Student: What surface does this binder cover?

Tutor: A mostly helical face of a DUF4219 domain-containing protein from Agaricales, with aspartates and alanines at one end, lysines and arginines in the middle, and leucines beyond. All structures and outcomes here are computed, not measured in a lab.

Student: Here are the sequences.

Target: MSDTTSTNVYRIDPLLGAENYAVWKIKMTDILTDQSLLEYADGSSKPPEKDDAALAAWKTKDRKALSTIRLRVGDGPLVYIAGATTSKQAWDALSVDVRSA

Starting 81-residue binder: VMALFRAMINDFRDAKADLREAEGSPDAGSKKGKKRIKSYRSDVEYRESNVVKKLEEVKENGLASEEELAEMEAMLKEAAA

Here is the predicted structure of the unmutated complex.
């Protein structure tokens, strides 16, 4: 049984392809914004270079953003982000390979 | 379903590896080392929760065969060890 109300508002239809990309992106952007993770996906947050503790915190947030995206991508389009190691890589790959498909 | 679950297990493993590296670092007792450990420990907990919840979802909704479920449970057991 889910114990968090936040997961209920985050349930969306998974990305299946170009036919639902636009609606999916709107909803996914809202989810990422609500979790303060959009800046990792859109690339406006950069990994710090000098502080290992700050880098660990950034990396943890970026991995959360990546997980959040991946959990809402169907098995078909998942192939486009299988090699992505950052949320920005995944976010950009979906916009290139799924939106224009 | 198996591709996503395997990716989630790999995330859990990676988070555990980062935590272990941070805990074994010479600066682990410093203020910065403790912050680094806290961040990775939080990620490990998040990843474990994600995998557990996904497995429960798969079971509740009949999304996997008995063989796939056994594989998923074995992966989680190994990763959690």
């Amino acid at each position: 049984m889910s114990d968090t109300t936040s997961t209920n508002v985050y349930r969306i239809d998974p990305l299946l392809g170009a036919e639902n990309y636009a609606v999916w992106k709107i909803k996914m952007t809202d989810i990422l914004t609500d979790q303060s993770l959009l800046e990792y996906a859109d690339g406006s947050s950069k990994p710090p270079e000098k502080d290992d503790a700050a880098l660990a915190a950034w990396k943890t947030k970026d991995r959360k953003a990546l997980s959040t995206i991946r959990l809402r991508v169907g098995d078909g389009p998942l192939v486009y982000i299988a090699g992505a190691t950052t949320s920005k890589q995944a976010w950009d790959a979906l916009s290139v390979d799924v939106r224009s498909a | 379903v198996m591709a996503l679950f395997r990716a989630m297990i790999n995330d859990f493993r990676d988070a555990k590896a980062d935590l272990r590296e941070a805990e074994g670092s010479p600066d682990a007792g410093s203020k910065k080392g403790k912050k680094r450990i806290k961040s990775y420990r939080s990620d490990v907990e998040y990843r474990e929760s994600n995998v557990v919840k996904k497995l429960e979802e798969v079971k509740e909704n009949g999304l996997a065969s008995e063989e796939e479920l056994a594989e998923m449970e074995a992966m989680l057991k190994e990763a959690a060890a």

The first trial makes two replacements, V1→Y and M8→W. Binder V1 hydrogen-bonds through its backbone to target D75, and M8, in helix 1, rests on target L71. Would they make the binder better?

Tutor: Probably not; it looks far worse, with no reliable placement on the target. The aromatic rings may be too bulky, though either could be responsible.

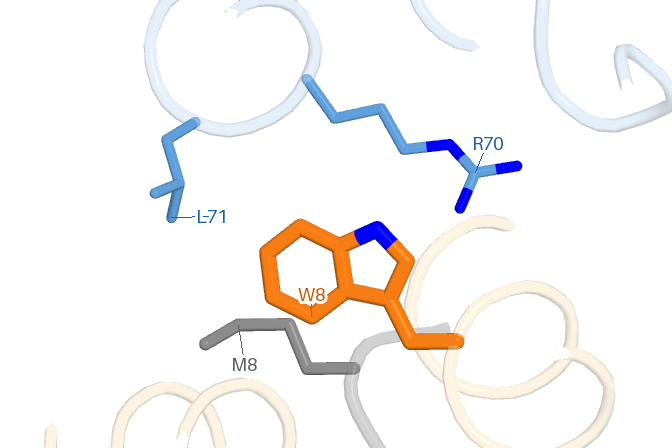
M8→W near target R70 and L71, with the old side chain gray, the new one orange and target residues blue. Each close-up shows one of several predicted models, with close polar atoms joined by dashes; the description keeps to bonds found in a majority of the models.

Student: Binder R36, in helix 2, lies against target D52, A53 and A56. Should R36→N be avoided?

Tutor: Yes, predicted binding drops sharply, and no clear complex emerges. Asparagine probably lacks the reach to cover the alanines, and offers no positive charge near D52.

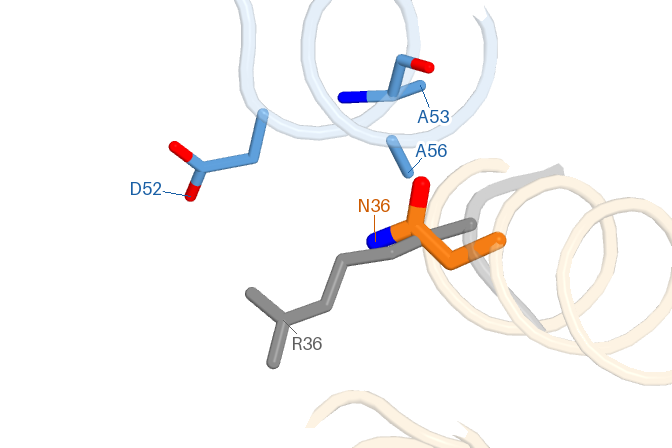
R36→N with target D52, A53 and A56.

Student: Binder S39 touches target A56 and has a backbone hydrogen bond with T60. True or false: the S39→D variant is predicted to bind less tightly than the working design, still our starting sequence.

Tutor: True, much less tightly, and its position becomes uncertain. The helices likely sit too close here to accommodate a carboxylate, which is costly to strip of water.

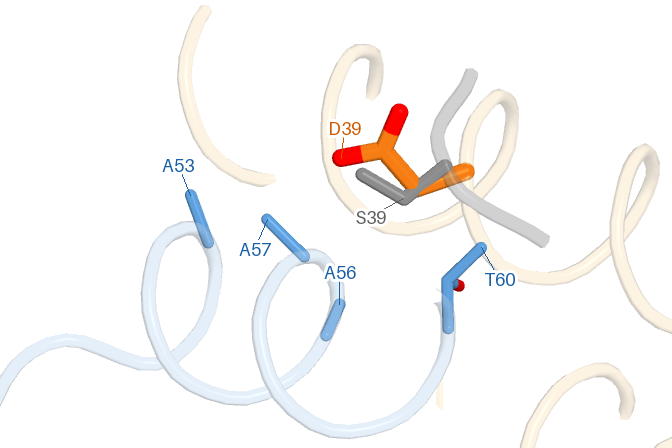
S39→D with target A53, A56, A57 and T60.

Student: Next come L4→F and D18→E in helix 1. L4 contacts target R70 and L71, while D18 forms salt bridges with target K59 and R63. Is the pair likely to be harmful?

Tutor: Yes, likely very harmful; there is no dependable docking. Both keep their general chemistry but grow, so either might spoil a close fit.

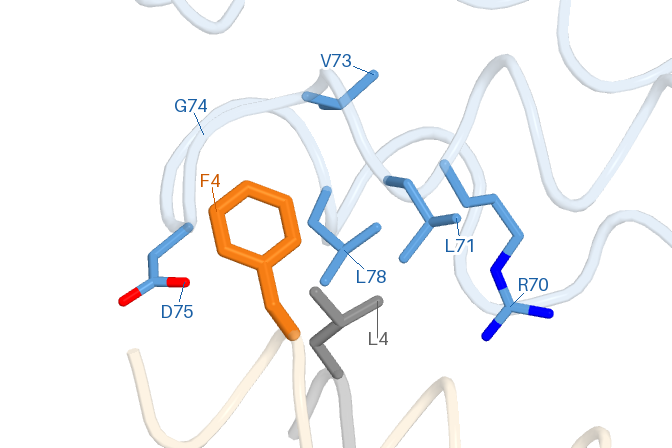
L4→F with target R70, L71, D75 and L78.

Student: Binder D11, also in helix 1, makes a salt bridge with target R70. What's the verdict on D11→T?

Tutor: Favorable: stronger predicted binding, so this becomes the working design. T11 hydrogen-bonds to R70 and also nestles against target R63. Threonine's hydroxyl preserves a polar link, and its methyl group may suit the hydrocarbon stretch of an arginine side chain.

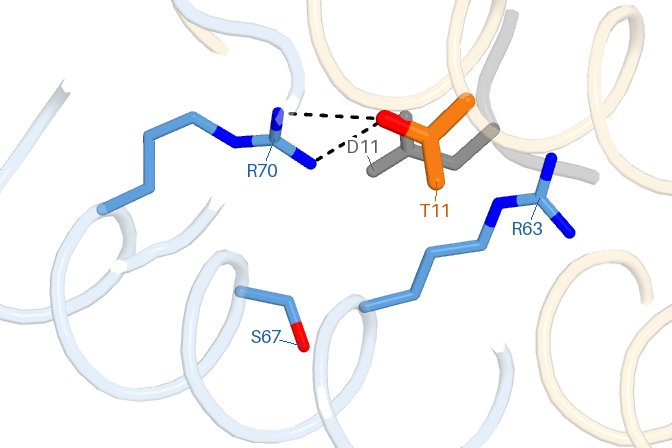
D11→T with target R63, S67 and R70.

Student: What's the outcome of R36→E, at the arginine covering target D52, A53 and A56?

Tutor: A large predicted reduction, with no settled arrangement. Glutamate may repel D52, but neutral asparagine also fares badly, so losing arginine's reach and positive charge is the likelier common cause.

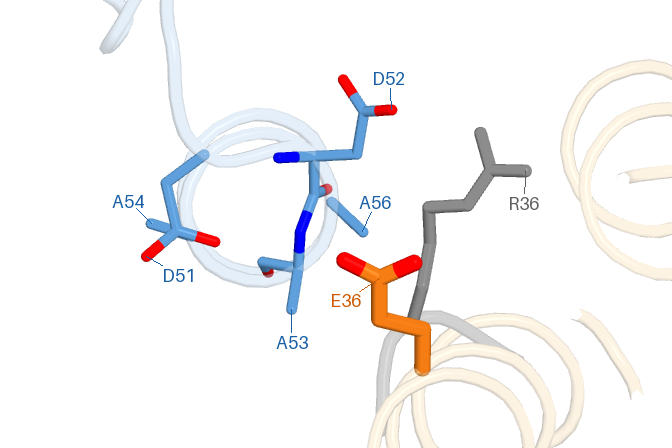
R36→E laid onto the earlier design's pose, with target D51, D52, A53 and A56.

Student: Would R36→L with E57→D make the binder better? R36 has those same partners, and binder E57 has no lasting target contact.

Tutor: Probably not; it looks much worse and finds no convincing fit. Leucine could suit alanines, but it is short and offers D52 nothing. I suspect that replacement, although E57→D could weaken helix 2.

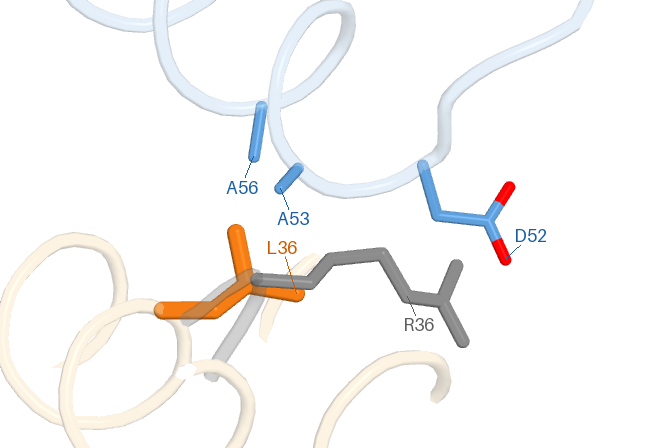
R36→L with target D52, A53 and A56.

Student: Binder Y40 now leans on target A56 and K59, while binder N61 makes no regular contact. Should Y40→Q with N61→D be avoided?

Tutor: Yes, modelled binding falls steeply, leaving the complex ill-defined. Glutamine lacks a flat ring to lay against the alanine and the lysine's stem, a plausible cause that this pair cannot isolate.

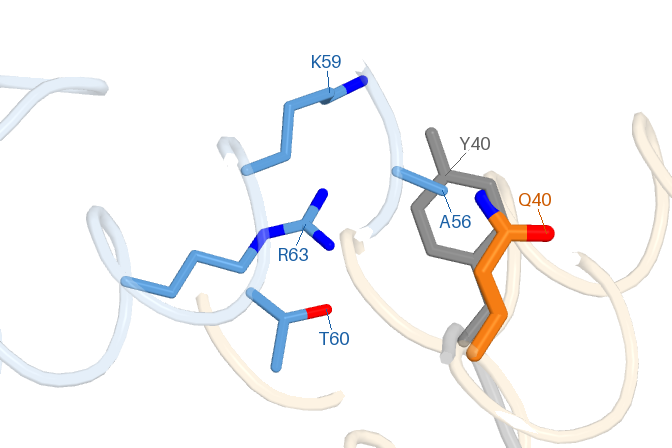
Y40→Q laid onto the earlier design's pose, with target A56, K59, T60 and R63.

Student: Binder A15 only grazes target R63, and R36 covers the patch beside target D52. True or false: A15→M with R36→E is predicted to bind less tightly than the working design.

Tutor: True, by a wide margin, with no trustworthy placement. R36→E does that alone, so we learn little about methionine.

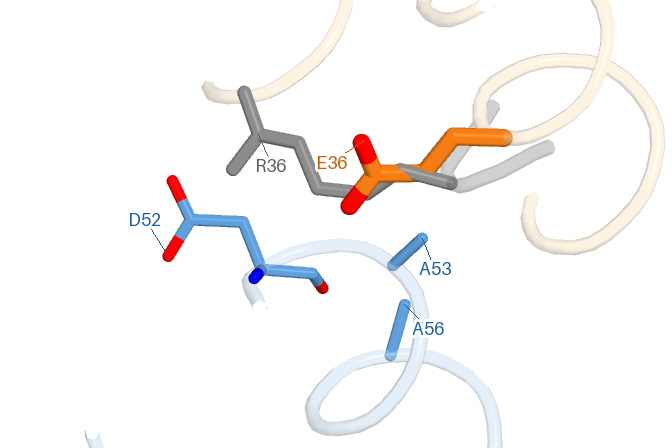
R36→E laid onto the earlier design's pose, with target D52, A53 and A56.

Student: Is T11→W with R36→L likely to be harmful? T11 engages target R63 and R70, and R36 the D52 patch.

Tutor: Yes, likely severely so; the binder has no clear seat. Tryptophan can stack on arginines but may be too large here. With R36 also gone, the blame is unclear.

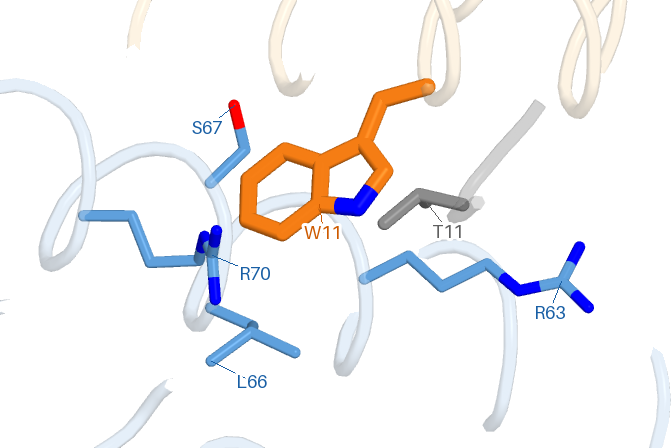
T11→W with target R63, L66, S67 and R70.

Student: Now D27→N and R47→Q. Binder D27, in a loop, sits near target D52. Binder R47, in helix 2, lies against target R63, hydrogen-bonds to its backbone and to S67, and is close to R70. What's the verdict?

Tutor: Favorable: much stronger predicted binding, and both enter the working design. Q47 retains just the S67 hydrogen bond, and N27 has no persistent contact. Elsewhere, binder L4 gains contact with target L78, and binder A15 settles against R63. Each replacement removes a charge from beside a like charge, so relief of repulsion is a reasonable explanation, though their shares are unknown.

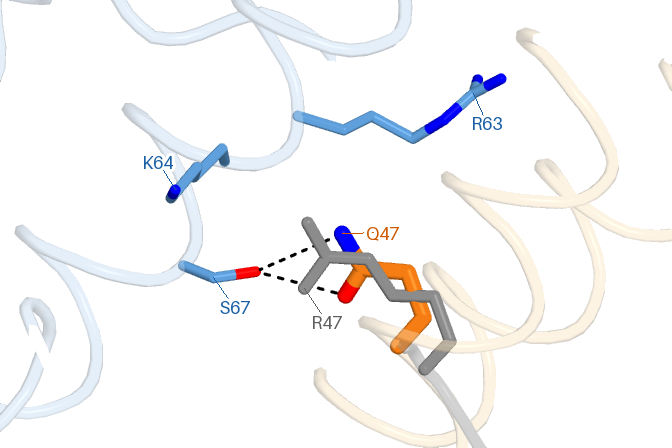
R47→Q with target R63, K64 and S67.

Student: Binder D18 pairs with target K59 and R63, and binder K32, in helix 2, with target D51. What's the outcome of D18→R with K32→E?

Tutor: A steep predicted reduction, without a credible docked structure. Both reversals put like charges where salt bridges were, and either could drive the loss.

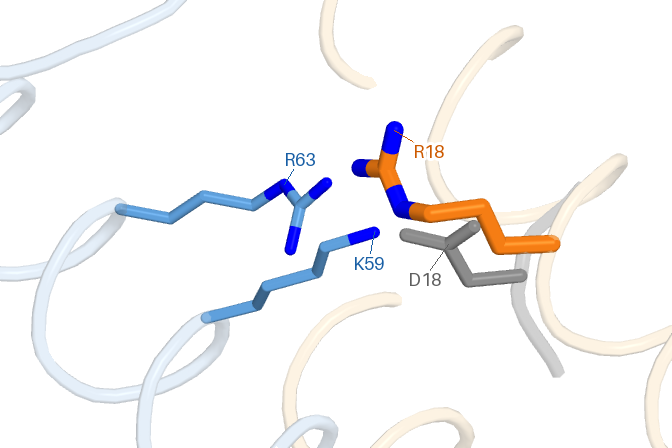
D18→R with target K59 and R63.

Student: Would V1→P with K32→S make the binder better? V1 has its backbone hydrogen bond to target D75, and K32 its salt bridge to target D51.

Tutor: Probably, yes; predicted binding improves, and the working design takes both. P1 has no consistent contact, and S32 just brushes target A53. Binder A15 also loses its contact with target R63, as does binder K35 with A53. The contacts don't explain the gain, but they suggest the D75 and D51 links are dispensable.

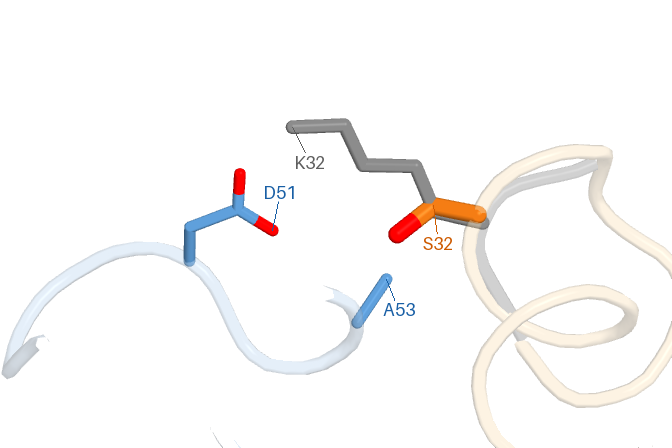
K32→S with target D51 and A53.

Student: Binder S39 meets target A56 and T60, while binder D43 rests on T60 and forms a salt bridge with R63. Should S39→Y with D43→S be avoided?

Tutor: Yes, computed binding drops heavily, and the orientation is unresolved. Tyrosine may crowd position 39, as aspartate seems to, while serine gives up the salt bridge. Either might be enough.

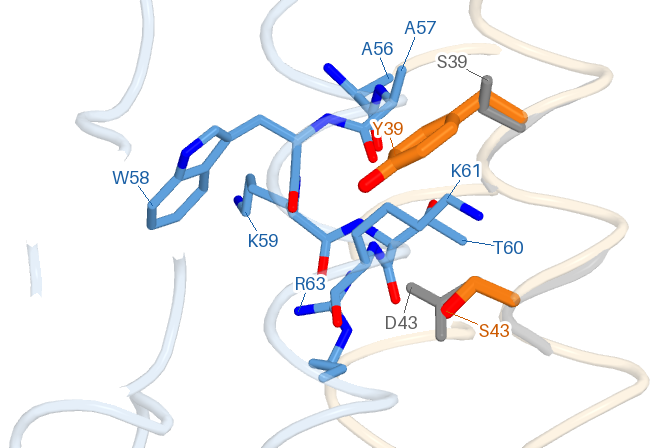
S39→Y and D43→S laid onto the earlier design's pose, with target A56, K59, T60 and R63.

Student: Binder L4 now contacts target R70 and L78, and D43 still engages T60 and R63. True or false: L4→T with D43→Y is predicted to bind less tightly than the working design.

Tutor: True, far less tightly, with no well-defined interface. Threonine offers less hydrophobic surface, and tyrosine trades a small acid for a neutral ring. Both variants lacking D43 fare badly, but each carries a second replacement.

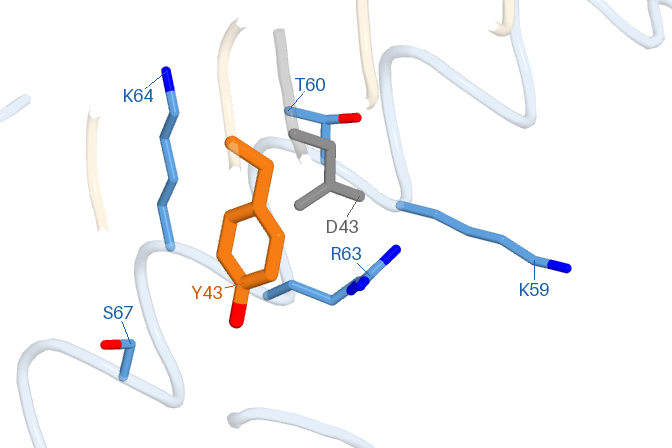
D43→Y with target T60, R63, K64 and S67.

Student: Is D18→E with R36→L likely to be harmful? D18 bridges target K59 and R63, and R36 lies over D52, A53 and A56.

Tutor: Yes, likely very harmful, again without a reliable placement. Every variant lacking R36 fares this way, so D18→E cannot be judged separately.

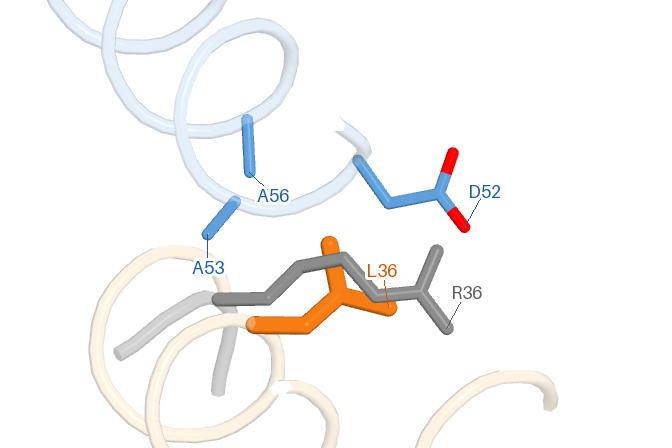
R36→L with target D52, A53 and A56.

Student: Which design is best overall?

Tutor: The one carrying V1→P, D11→T, D27→N, K32→S and R47→Q. It is predicted to bind far better than the start, with a confidently modelled interface.

Final binder: PMALFRAMINTFRDAKADLREAEGSPNAGSKSGKKRIKSYRSDVEYQESNVVKKLEEVKENGLASEEELAEMEAMLKEAAA

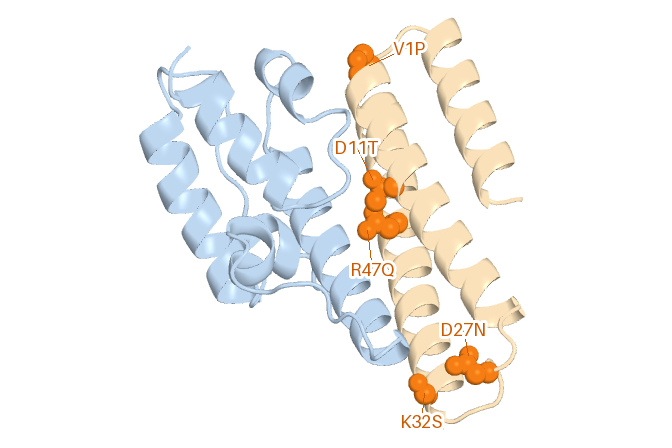
The final complex, with the target pale blue, the binder pale orange and side chains that differ from the start as orange spheres.

Student: What does this target want from a binder?

Tutor: In helix 1, the predictions favor nonpolar L4, A7 and M8 against target R70, L71 and L78, and a small hydroxyl-bearing T11 by target R63 and R70. Acidic binder residues D18 and D43 both pair with R63, and D18 also with K59.

In helix 2, they favor a long, positive R36 over target D52, A53 and A56, and a small S39 by target A56 and T60. Binder aromatics Y40 and Y46 cover target K59 and K64, and neutral Q47 hydrogen-bonds to target S67. Single replacements support the choices at 11, 36 and 39; the rest depend on paired replacements or contacts alone.

The predictions argue against replacing R36, putting larger or charged side chains at 39, and leaving like charges facing each other, as binder D27 and R47 do with target D52 and R70 in the starting design.